A nanobody against a bacterial nuclear transport factor 2 family protein

A tryptophan lay among leucine, isoleucine and phenylalanine side chains at the binding site of the target, a bacterial protein of the nuclear transport factor 2 family. The binder was a 114-residue nanobody. All structures and binding effects here came from computation, not measurement.

Target sequence: MMTEGEKLIIELFEKIKKQQWDDIDKFIHPAFQSVHQDGSRNKEEEITTLKGLHMGEYYLSDFKMTQEQSLMVVTYTVRAQELIDGKHTLTKPSQRLSVFVKSRGRWRWLAHANFIPIEEVK

Starting nanobody: QVQLVESGGGLVQVGGSLRLSCVVSGSISNGYSMGWYRQAPGKRREMVADILRNGKINYAGSVKGRFTISRDNAKKTSYLQMNNVKPEDTGVYYCRLILFLDYWGQGTQVTVSS

Predicted starting complex, target first:
């Protein structure tokens, strides 16, 4: 059974893949903030990096959701399809944390963190 | 789809120089961070240098003063100029691109010989 948090994340990724920028602007809270390994971003900065991304197929896994009233925290893993030497491969997994807030009957993306797992020596 | 292709690796003598290139292909606008990482056998992948989306440049202490990172946004290319190379610089060098998703190249081998 797909949770509401899963549906929100899938909705986000589909909007990005389909380049639905007006819908993304409405989906993201004005006070949005995120952290990636290259620093923190506000809403405008995150949208800029989303627009720079021409995402193909993606694969989401490891969903966990906690909801407290109007707040929802979702953690998950994402891998995306990329092309290396003419061959389709998957990116390394990226662990994500997203926070959504419900206001006026609508969930909005409030915060996001992008974590890259520590590479194991094998 | 975003693609990263590294080139310029190979054999280089101690004290010599080598220039690596990383070309980003696909539809991508400016506003991304790019970086170079390396991995020697039996070691973890480590950051060498990056240029953040705000233009800030960072180097690992072990390469500062010897390596220079740059990029040409019009060509969607990052360069790593490696000068005065040392045996410990041997490894596979990876290009990395940071947007909402993180992308890595397949890597290019650099081997420093005496």
């Amino acid at each position: 059974m797909m949770t509401e948090g899963e549906k929100l994340i899938i909705e986000l990724f589909e909007k990005i893949k389909k380049q639905q920028w007006d819908d993304i602007d409405k989906f993201i809270h004005p006070a949005f903030q995120s952290v990636h390994q290259d620093g923190s971003r506000n809403k405008e900065e995150e949208i800029t990096t989303l627009k720079g991304l021409h995402m193909g197929e993606y694969y989401l896994s490891d969903f966990k959701m906690t909801q407290e009233q109007s707040l929802m925290v979702v953690t998950y893993t994402v891998r995306a399809q990329e092309l290396i030497d003419g061959k389709h491969t998957l990116t390394k997994p990226s662990q994500r944390l997203s926070v959504f807030v419900k206001s006026r009957g609508r969930w909005r993306w409030l915060a996001h963190a992008n974590f890259i797992p520590i590479e194991e020596v094998k | 789809q975003v693609q990263l292709v590294e080139s310029g690796g190979g054999l280089v003598q101690v004290g010599g120089s080598l220039r690596l290139s990383c070309v980003v292909s696909g539809s991508i606008s400016n506003g991304y961070s790019m970086g170079w990482y390396r991995q020697a056998p039996g070691k973890r992948r480590e950051m060498v240098a990056d240029i953040l989306r705000n233009g800030k440049i960072n180097y690992a202490g072990s390469v500062k003063g010897r390596f220079t990172i740059s990029r040409d946004n019009a060509k969607k290319t990052s360069y790593l100029q490696m000068n005065n190379v040392k045996p410990e610089d041997t490894g596979v060098y990876y290009c990395r691109l940071i947007l909402f998703l993180d992308y890595w190249g397949q890597g290019t081998q650099v081997t420093v010989s005496s």

Positions were numbered sequentially along each chain, without an antibody numbering scheme. The nanobody's CDR3 loop faced the nonpolar patch around target W109, while CDR1 and CDR2 reached the loop carrying target D38. Each variant was made from and compared with the parent, the best design up to that point. All edits were in the binder.

Variant 1. CDR3 received L to N at position 99 and L to I at position 101. L99 had packed on target T49 and L53, with a backbone hydrogen bond to R41; L101 had touched target L53, M55 and V78. The prediction for the pair: probably a better binder. N99 hydrogen-bonded to the target's T49 backbone, and I101 added target A80 to the old contacts. Binder R96 lost its bond to target Q37. The new polar anchor or the broader nonpolar fit may have been responsible. This became the parent.

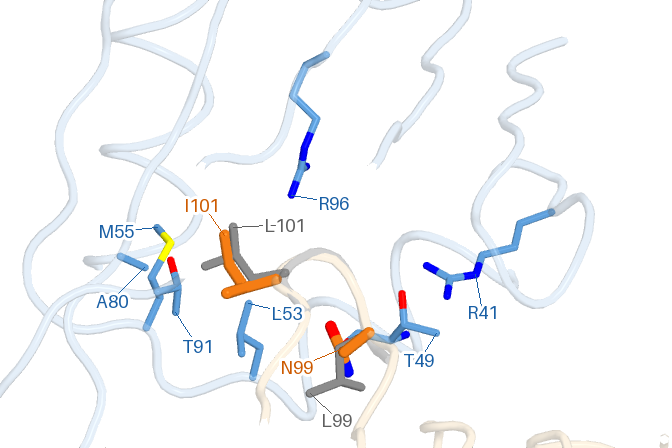
L to N at position 99 and L to I at position 101 near target T49, L53 and A80, with old side chains gray, new ones orange and target residues blue. These views use one predicted model apiece and draw its polar contacts as dashes; the discussion ignores those that don't recur across predictions.

Variant 2. The edits were I to P at position 98 and F to I at position 100, both in CDR3. I98 had rested on target Q37 and D38. F100 had sat among target F13, I16, L50, L53, W109 and H112. The edits likely disfavored complex formation, and strongly: no reliable pose was computed. Isoleucine may have underfilled the pocket, or proline distorted the loop.

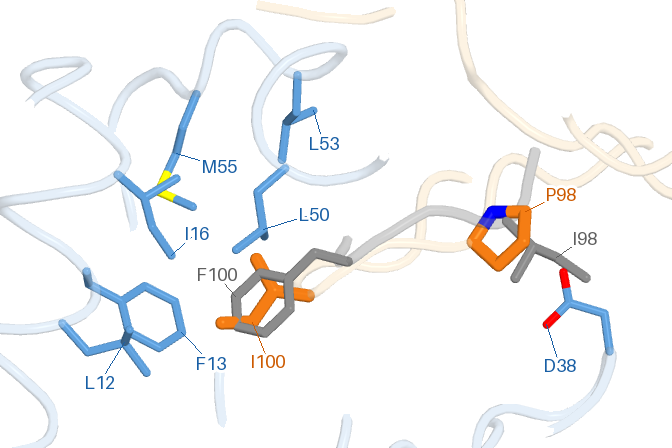
I to P at position 98 and F to I at position 100, with target F13, I16, D38 and L50.

Variant 3. CDR1 took I to V at position 28, which had grazed target G52 and H54, and S to R at position 33, which had hydrogen-bonded to target D38. Compared with the parent, the binder showed a large loss of predicted affinity and could not be placed with confidence. Although arginine complements aspartate in charge, it may have been too long for a space that fitted serine.

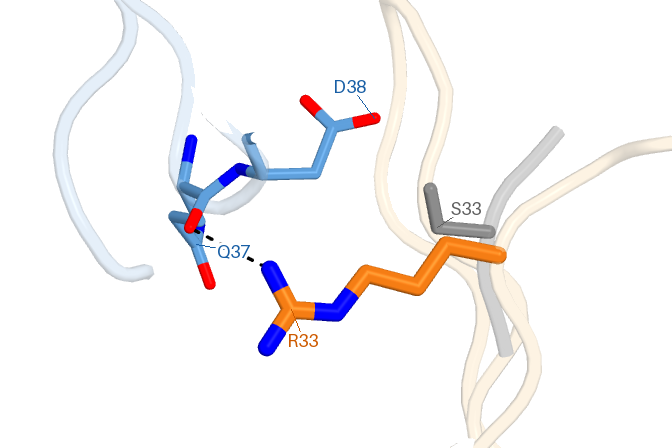
S to R at position 33, beside target Q37 and D38.

Variant 4. S to P at position 29 in CDR1 was paired with I to V at position 98. S29 had shared a backbone hydrogen bond with target G52, and I98 had touched target Q37 and D38. By the model's reckoning, this was a much weaker binder than the parent. P29 only packed against G52, V98 kept only D38, and framework R44 left target V121. Proline has no backbone NH to donate, which may explain part of the loss.

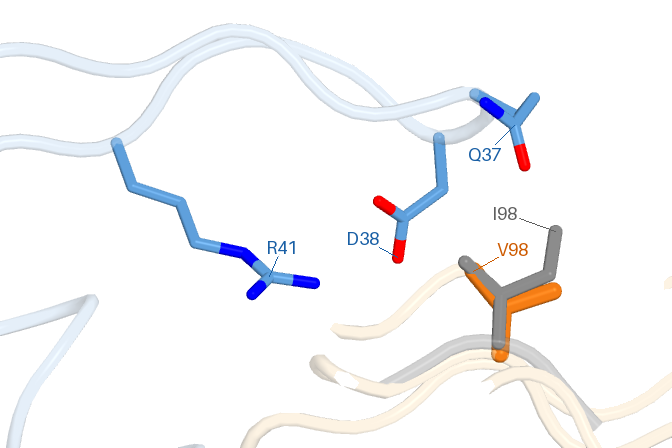
I to V at position 98, with target Q37, D38 and R41.

Variant 5. This variant carried G to I at position 31 in CDR1 and Y to G at position 103 in CDR3. G31 had brushed target T49, while Y103 had lain against target L53, E82 and T91. Following the edits, the modelled complex was far less stable, with no dependable arrangement. Isoleucine may have crowded CDR1, and glycine left no side chain to reach the target from 103.

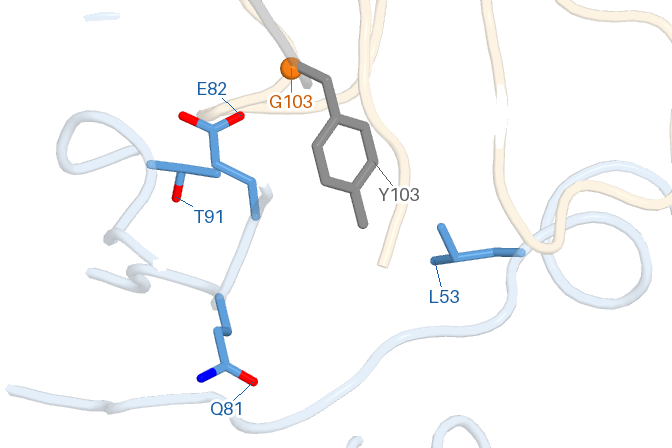
Y to G at position 103, overlaid on the parent's pose near target L53, E82 and T91.

Variant 6. The edits were R to F at position 53 in CDR2 and I to G at position 101. R53 had formed a salt bridge with target E45 and packed on the like-charged R41; I101 had covered target L53, M55, V78 and A80. The interface was predicted to bind far worse, and its geometry was uncertain. Losing either the charge pair or the nonpolar packing could have contributed.

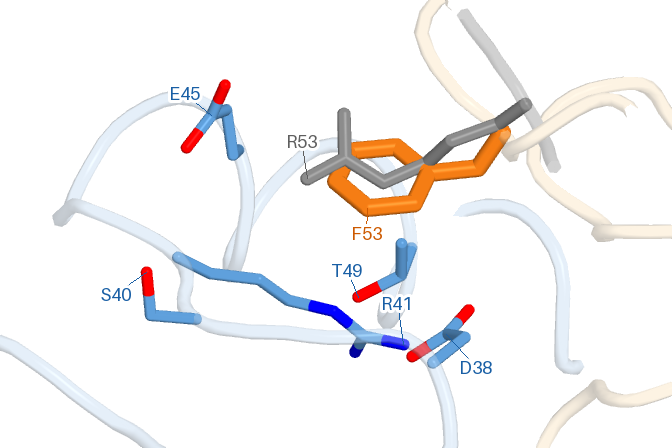
R to F at position 53, with target D38, R41 and E45.

Variant 7. R to G at position 53 came with N to F at position 99. R53 had paired with target E45, and N99 had bonded to the target's T49 backbone. The computed verdict: probably a much worse binder, lacking a credible pose. Neither new residue had a side chain able to hydrogen-bond, so both polar anchors were presumably lost.

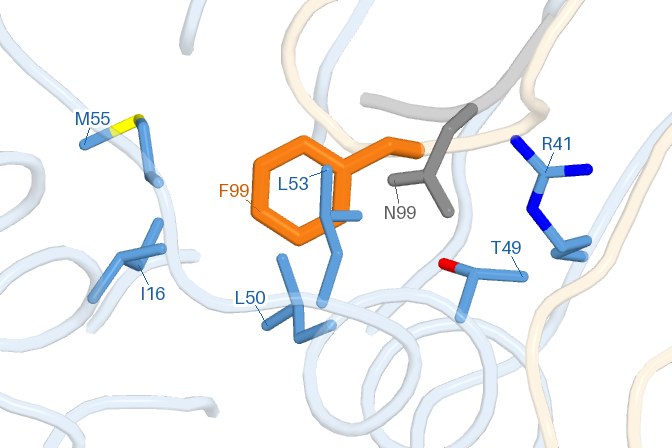
N to F at position 99, near target T49, L50 and L53.

Variant 8. The edits were G to A at position 31, which had barely reached target T49, and Y to R at position 103, which had packed on target L53, E82 and T91. The model indicated that they likely favored complex formation by a wide margin. R103 hydrogen-bonded to the backbone of target L53 and Q81, while A31 lightly touched T48 and T49. Binder V2 met target H54, Q3 bonded to the target's G86 backbone, and Y32 packed on target T49. Binder S27 and I101 lost target H54 and M55, respectively. Arginine's long reach and hydrogen-bond donors plausibly suited the exposed backbone, though the two edits were not separated. This became the parent.

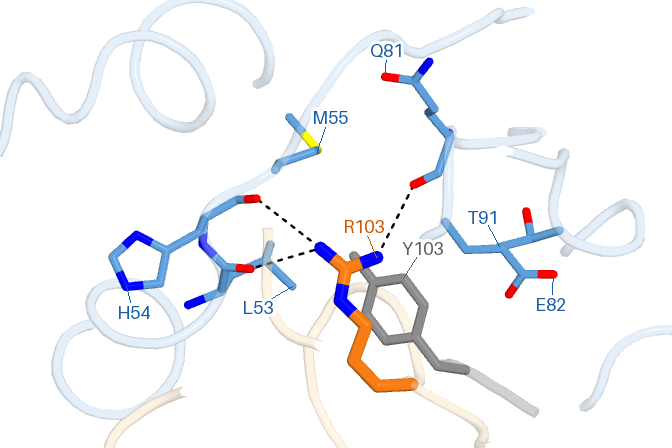
Y to R at position 103, with target L53, Q81 and E82.

Variant 9. CDR3 took N to H at position 99 and I to V at position 101. N99 had bonded to the target's T49 backbone and touched L53; I101 had packed on target L53, V78 and A80. Against the new parent, predicted affinity fell sharply, and no trustworthy pose emerged. Histidine may have missed asparagine's bonding geometry, or valine fallen short of the nonpolar surface.

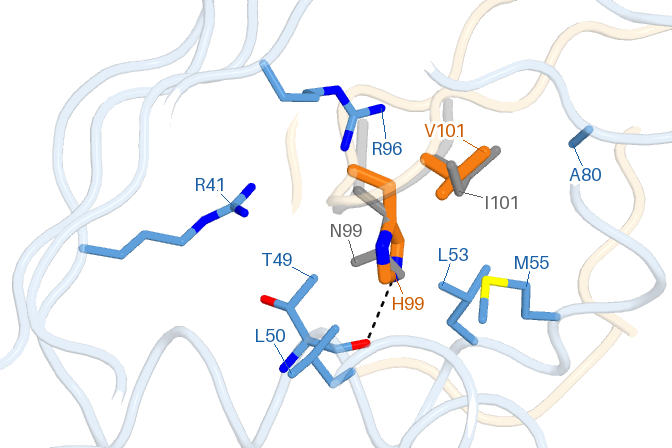
N to H at position 99 and I to V at position 101, near target T49, L53 and A80.

Variant 10. The edits were F to N at position 100 and I to Y at position 101. F100 had occupied the target's W109 pocket, with backbone bonds to target R96 and N114, and I101 had touched target V78 and A80. The model rated this a far weaker binder and could not settle its position. A polar amide probably suited the oily pocket poorly, and tyrosine may have been too bulky next door.

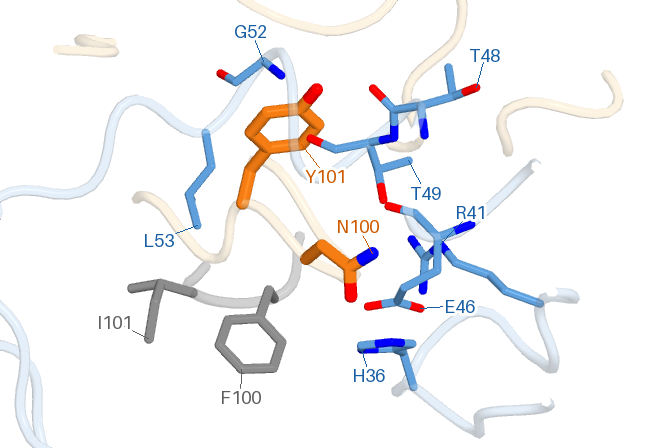
F to N at position 100 and I to Y at position 101, overlaid on the parent's pose with target R41, T49 and L53.

Variant 11. CDR2 received L to V at position 52 and R to K at position 53. L52 had skimmed target D38. R53 had formed salt bridges with target D38 and E45 and bonded to the S40 backbone. Afterwards, the modelled complex was about equally stable. V52 still skimmed D38, while K53 packed on it and kept the S40 bond. The salt bridges disappeared, as did the close approach to positive target R41, so lost attraction and relieved repulsion may have balanced. The parent was retained.

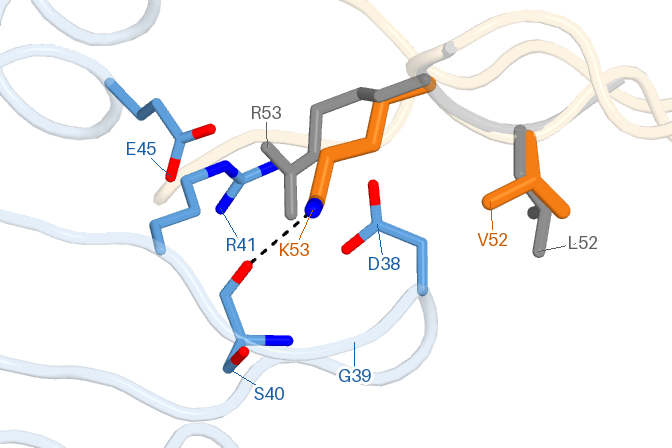
L to V at position 52 and R to K at position 53, with target D38, S40 and E45.

Variant 12. R to K at position 53, whose arginine had bridged target D38 and E45, was combined with I to L at position 98, which had packed on D38. The interface was expected to bind much worse, and no convincing pose was found. Since lysine had been tolerated in variant 11, albeit beside V52, leucine's different branching at 98 was the likelier cause.

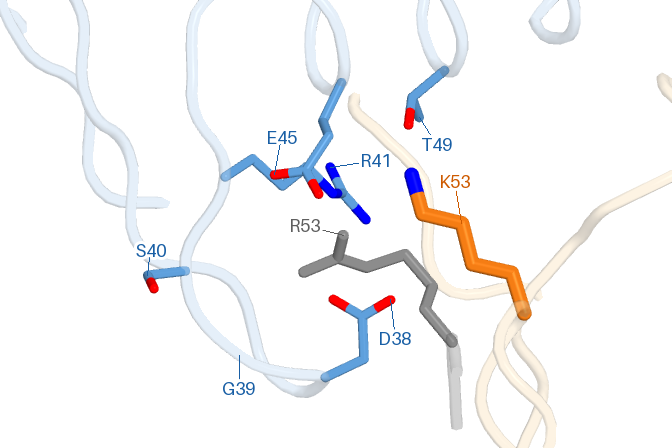
R to K at position 53, near target D38, R41 and E45.

Variant 13. The edits were N to F at position 99, the partner of the target's T49 backbone, and F to G at position 100, the occupant of its W109 pocket. The prediction: probably a far worse binder, with no secure placement. A ring one position earlier apparently could not make up for an emptied pocket and a missing hydrogen bond.

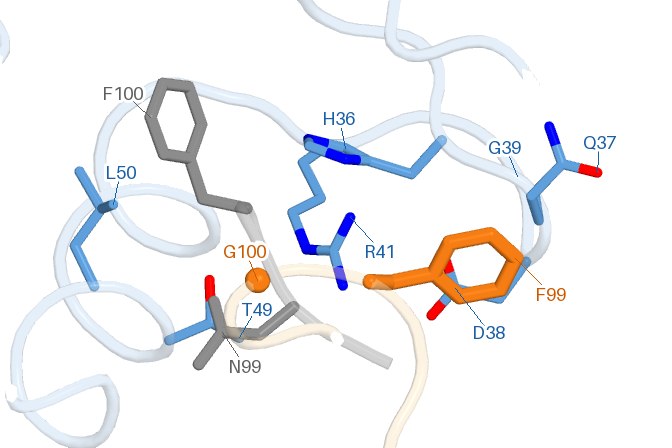
N to F at position 99 and F to G at position 100, overlaid on the parent's pose with target R41, T49 and L50.

Variant 14. N to R at position 99 accompanied F to L at position 100. N99 had touched target T49 and L53, and F100 the pocket wall including target F13 and I16. In the model, the edits likely disfavored complex formation heavily, leaving the pose unresolved. Leucine kept the nonpolar character but lacked the flat ring, and arginine may have been too long at 99.

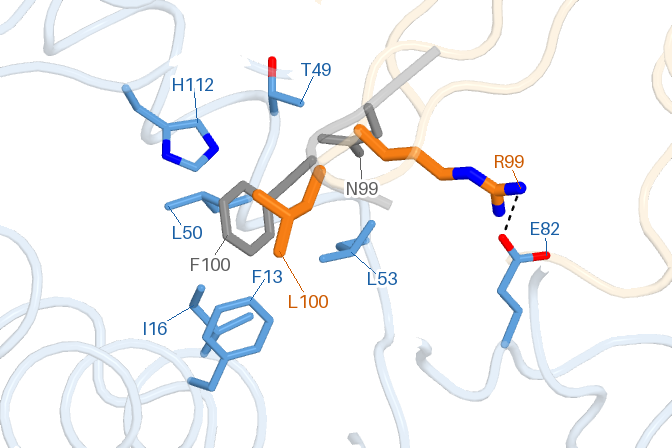
N to R at position 99 and F to L at position 100, with target F13, I16 and T49.

Variant 15. The edits were S to H at position 33 and R to V at position 53. Both old side chains had engaged target D38, by hydrogen bond and salt bridge respectively. Relative to the parent, the binder suffered a steep loss of computed affinity and had no reliable pose. Disturbing both polar partners of the aspartate at once was a plausible cause.

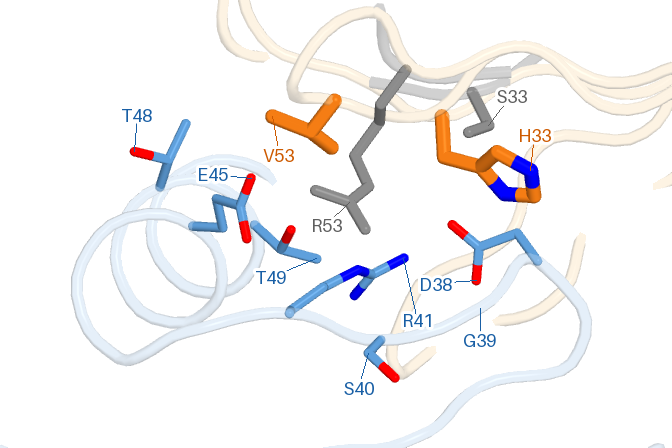
S to H at position 33 and R to V at position 53, near target D38, S40 and E45.

Variant 16. CDR3 took F to I at position 100, which had packed on target W109 and its neighbours, and I to L at position 101, which had touched target L53, V78 and A80. By the model's estimate, the variant was a much weaker binder, its placement doubtful. The starting design had accommodated L101, so suspicion fell mainly on losing the phenylalanine.

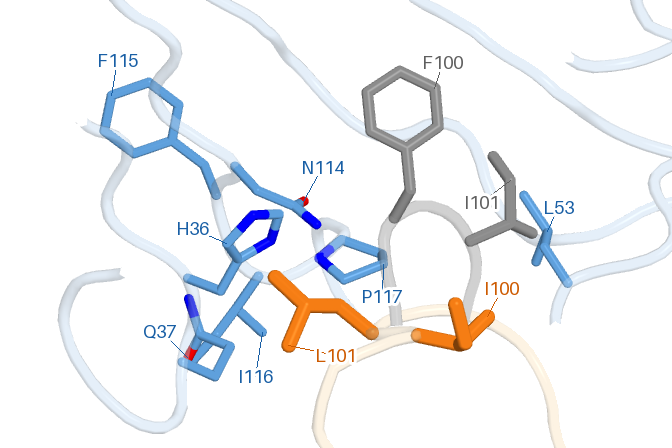
F to I at position 100 and I to L at position 101, overlaid on the parent's pose with target L53, N114 and I116.

Variant 17. The edits were R to Y at position 53 and R to F at position 103. R53 had engaged target D38, S40 and E45, and R103 the backbone of target L53 and Q81. The resulting complex was predicted to be less stable. Y53 packed on target T49, and F103 on target L53 and E82. Binder I28 gained contacts with target G52, L53 and H54, while binder V2 and Y32 lost theirs. The added packing apparently did not repay the lost polar bonds.

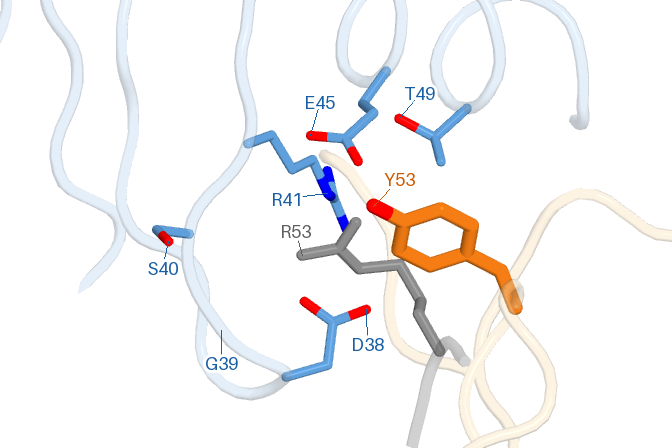
R to Y at position 53, with target D38, E45 and T49.

Variant 18. Y to L at position 32 in CDR1 was joined by R to L at position 53. Y32 had packed on target T49 and bonded to the G52 backbone; R53 had bridged target D38 and E45. The modelled interface bound far worse and yielded no firm pose. Leucine could supply neither side chain's polar bonds, which probably mattered.

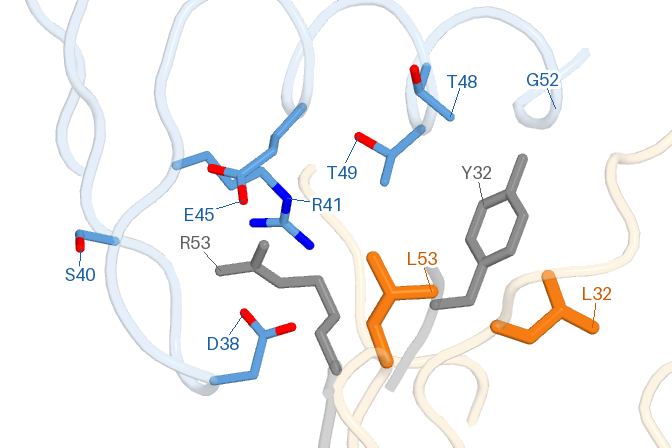
Y to L at position 32 and R to L at position 53, overlaid on the parent's pose with target D38, E45, T49 and G52.

The best design was variant 8, carrying G to A at position 31, L to N at position 99, L to I at position 101 and Y to R at position 103. It had a confidently modelled interface and was predicted to bind far better than the start.

Final nanobody: QVQLVESGGGLVQVGGSLRLSCVVSGSISNAYSMGWYRQAPGKRREMVADILRNGKINYAGSVKGRFTISRDNAKKTSYLQMNNVKPEDTGVYYCRLINFIDRWGQGTQVTVSS

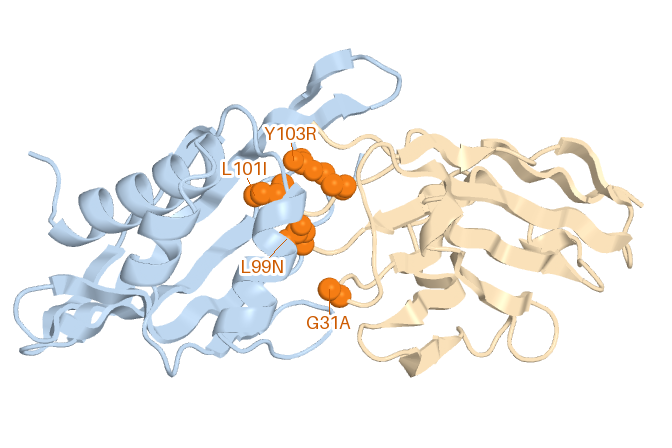
The whole final complex, with the target pale blue, the binder pale orange and side chains differing from the start as orange spheres.

Edits came in pairs, so preferences at single positions remained inferences. The predictions favored a CDR3 with phenylalanine at 100 in the pocket of target F13, I16, L50, L53, W109 and H112, and isoleucine at 101 against target L53, V78 and A80. On either side, they favored donors to the target's backbone: asparagine at 99 for T49, and arginine at 103 for L53 and Q81.

Around target D38, they favored a small hydroxyl at binder position 33, isoleucine at 98, and a long, positive donor at 53, either arginine or, alongside V52, lysine. Near target T49 and G52, the best design had a small alanine at 31 and tyrosine at 32. The predictions argued against replacing F100, enlarging 33 or 99, placing proline at 29 or 98, cutting contact side chains back to glycine, and trading the polar anchors for nonpolar packing.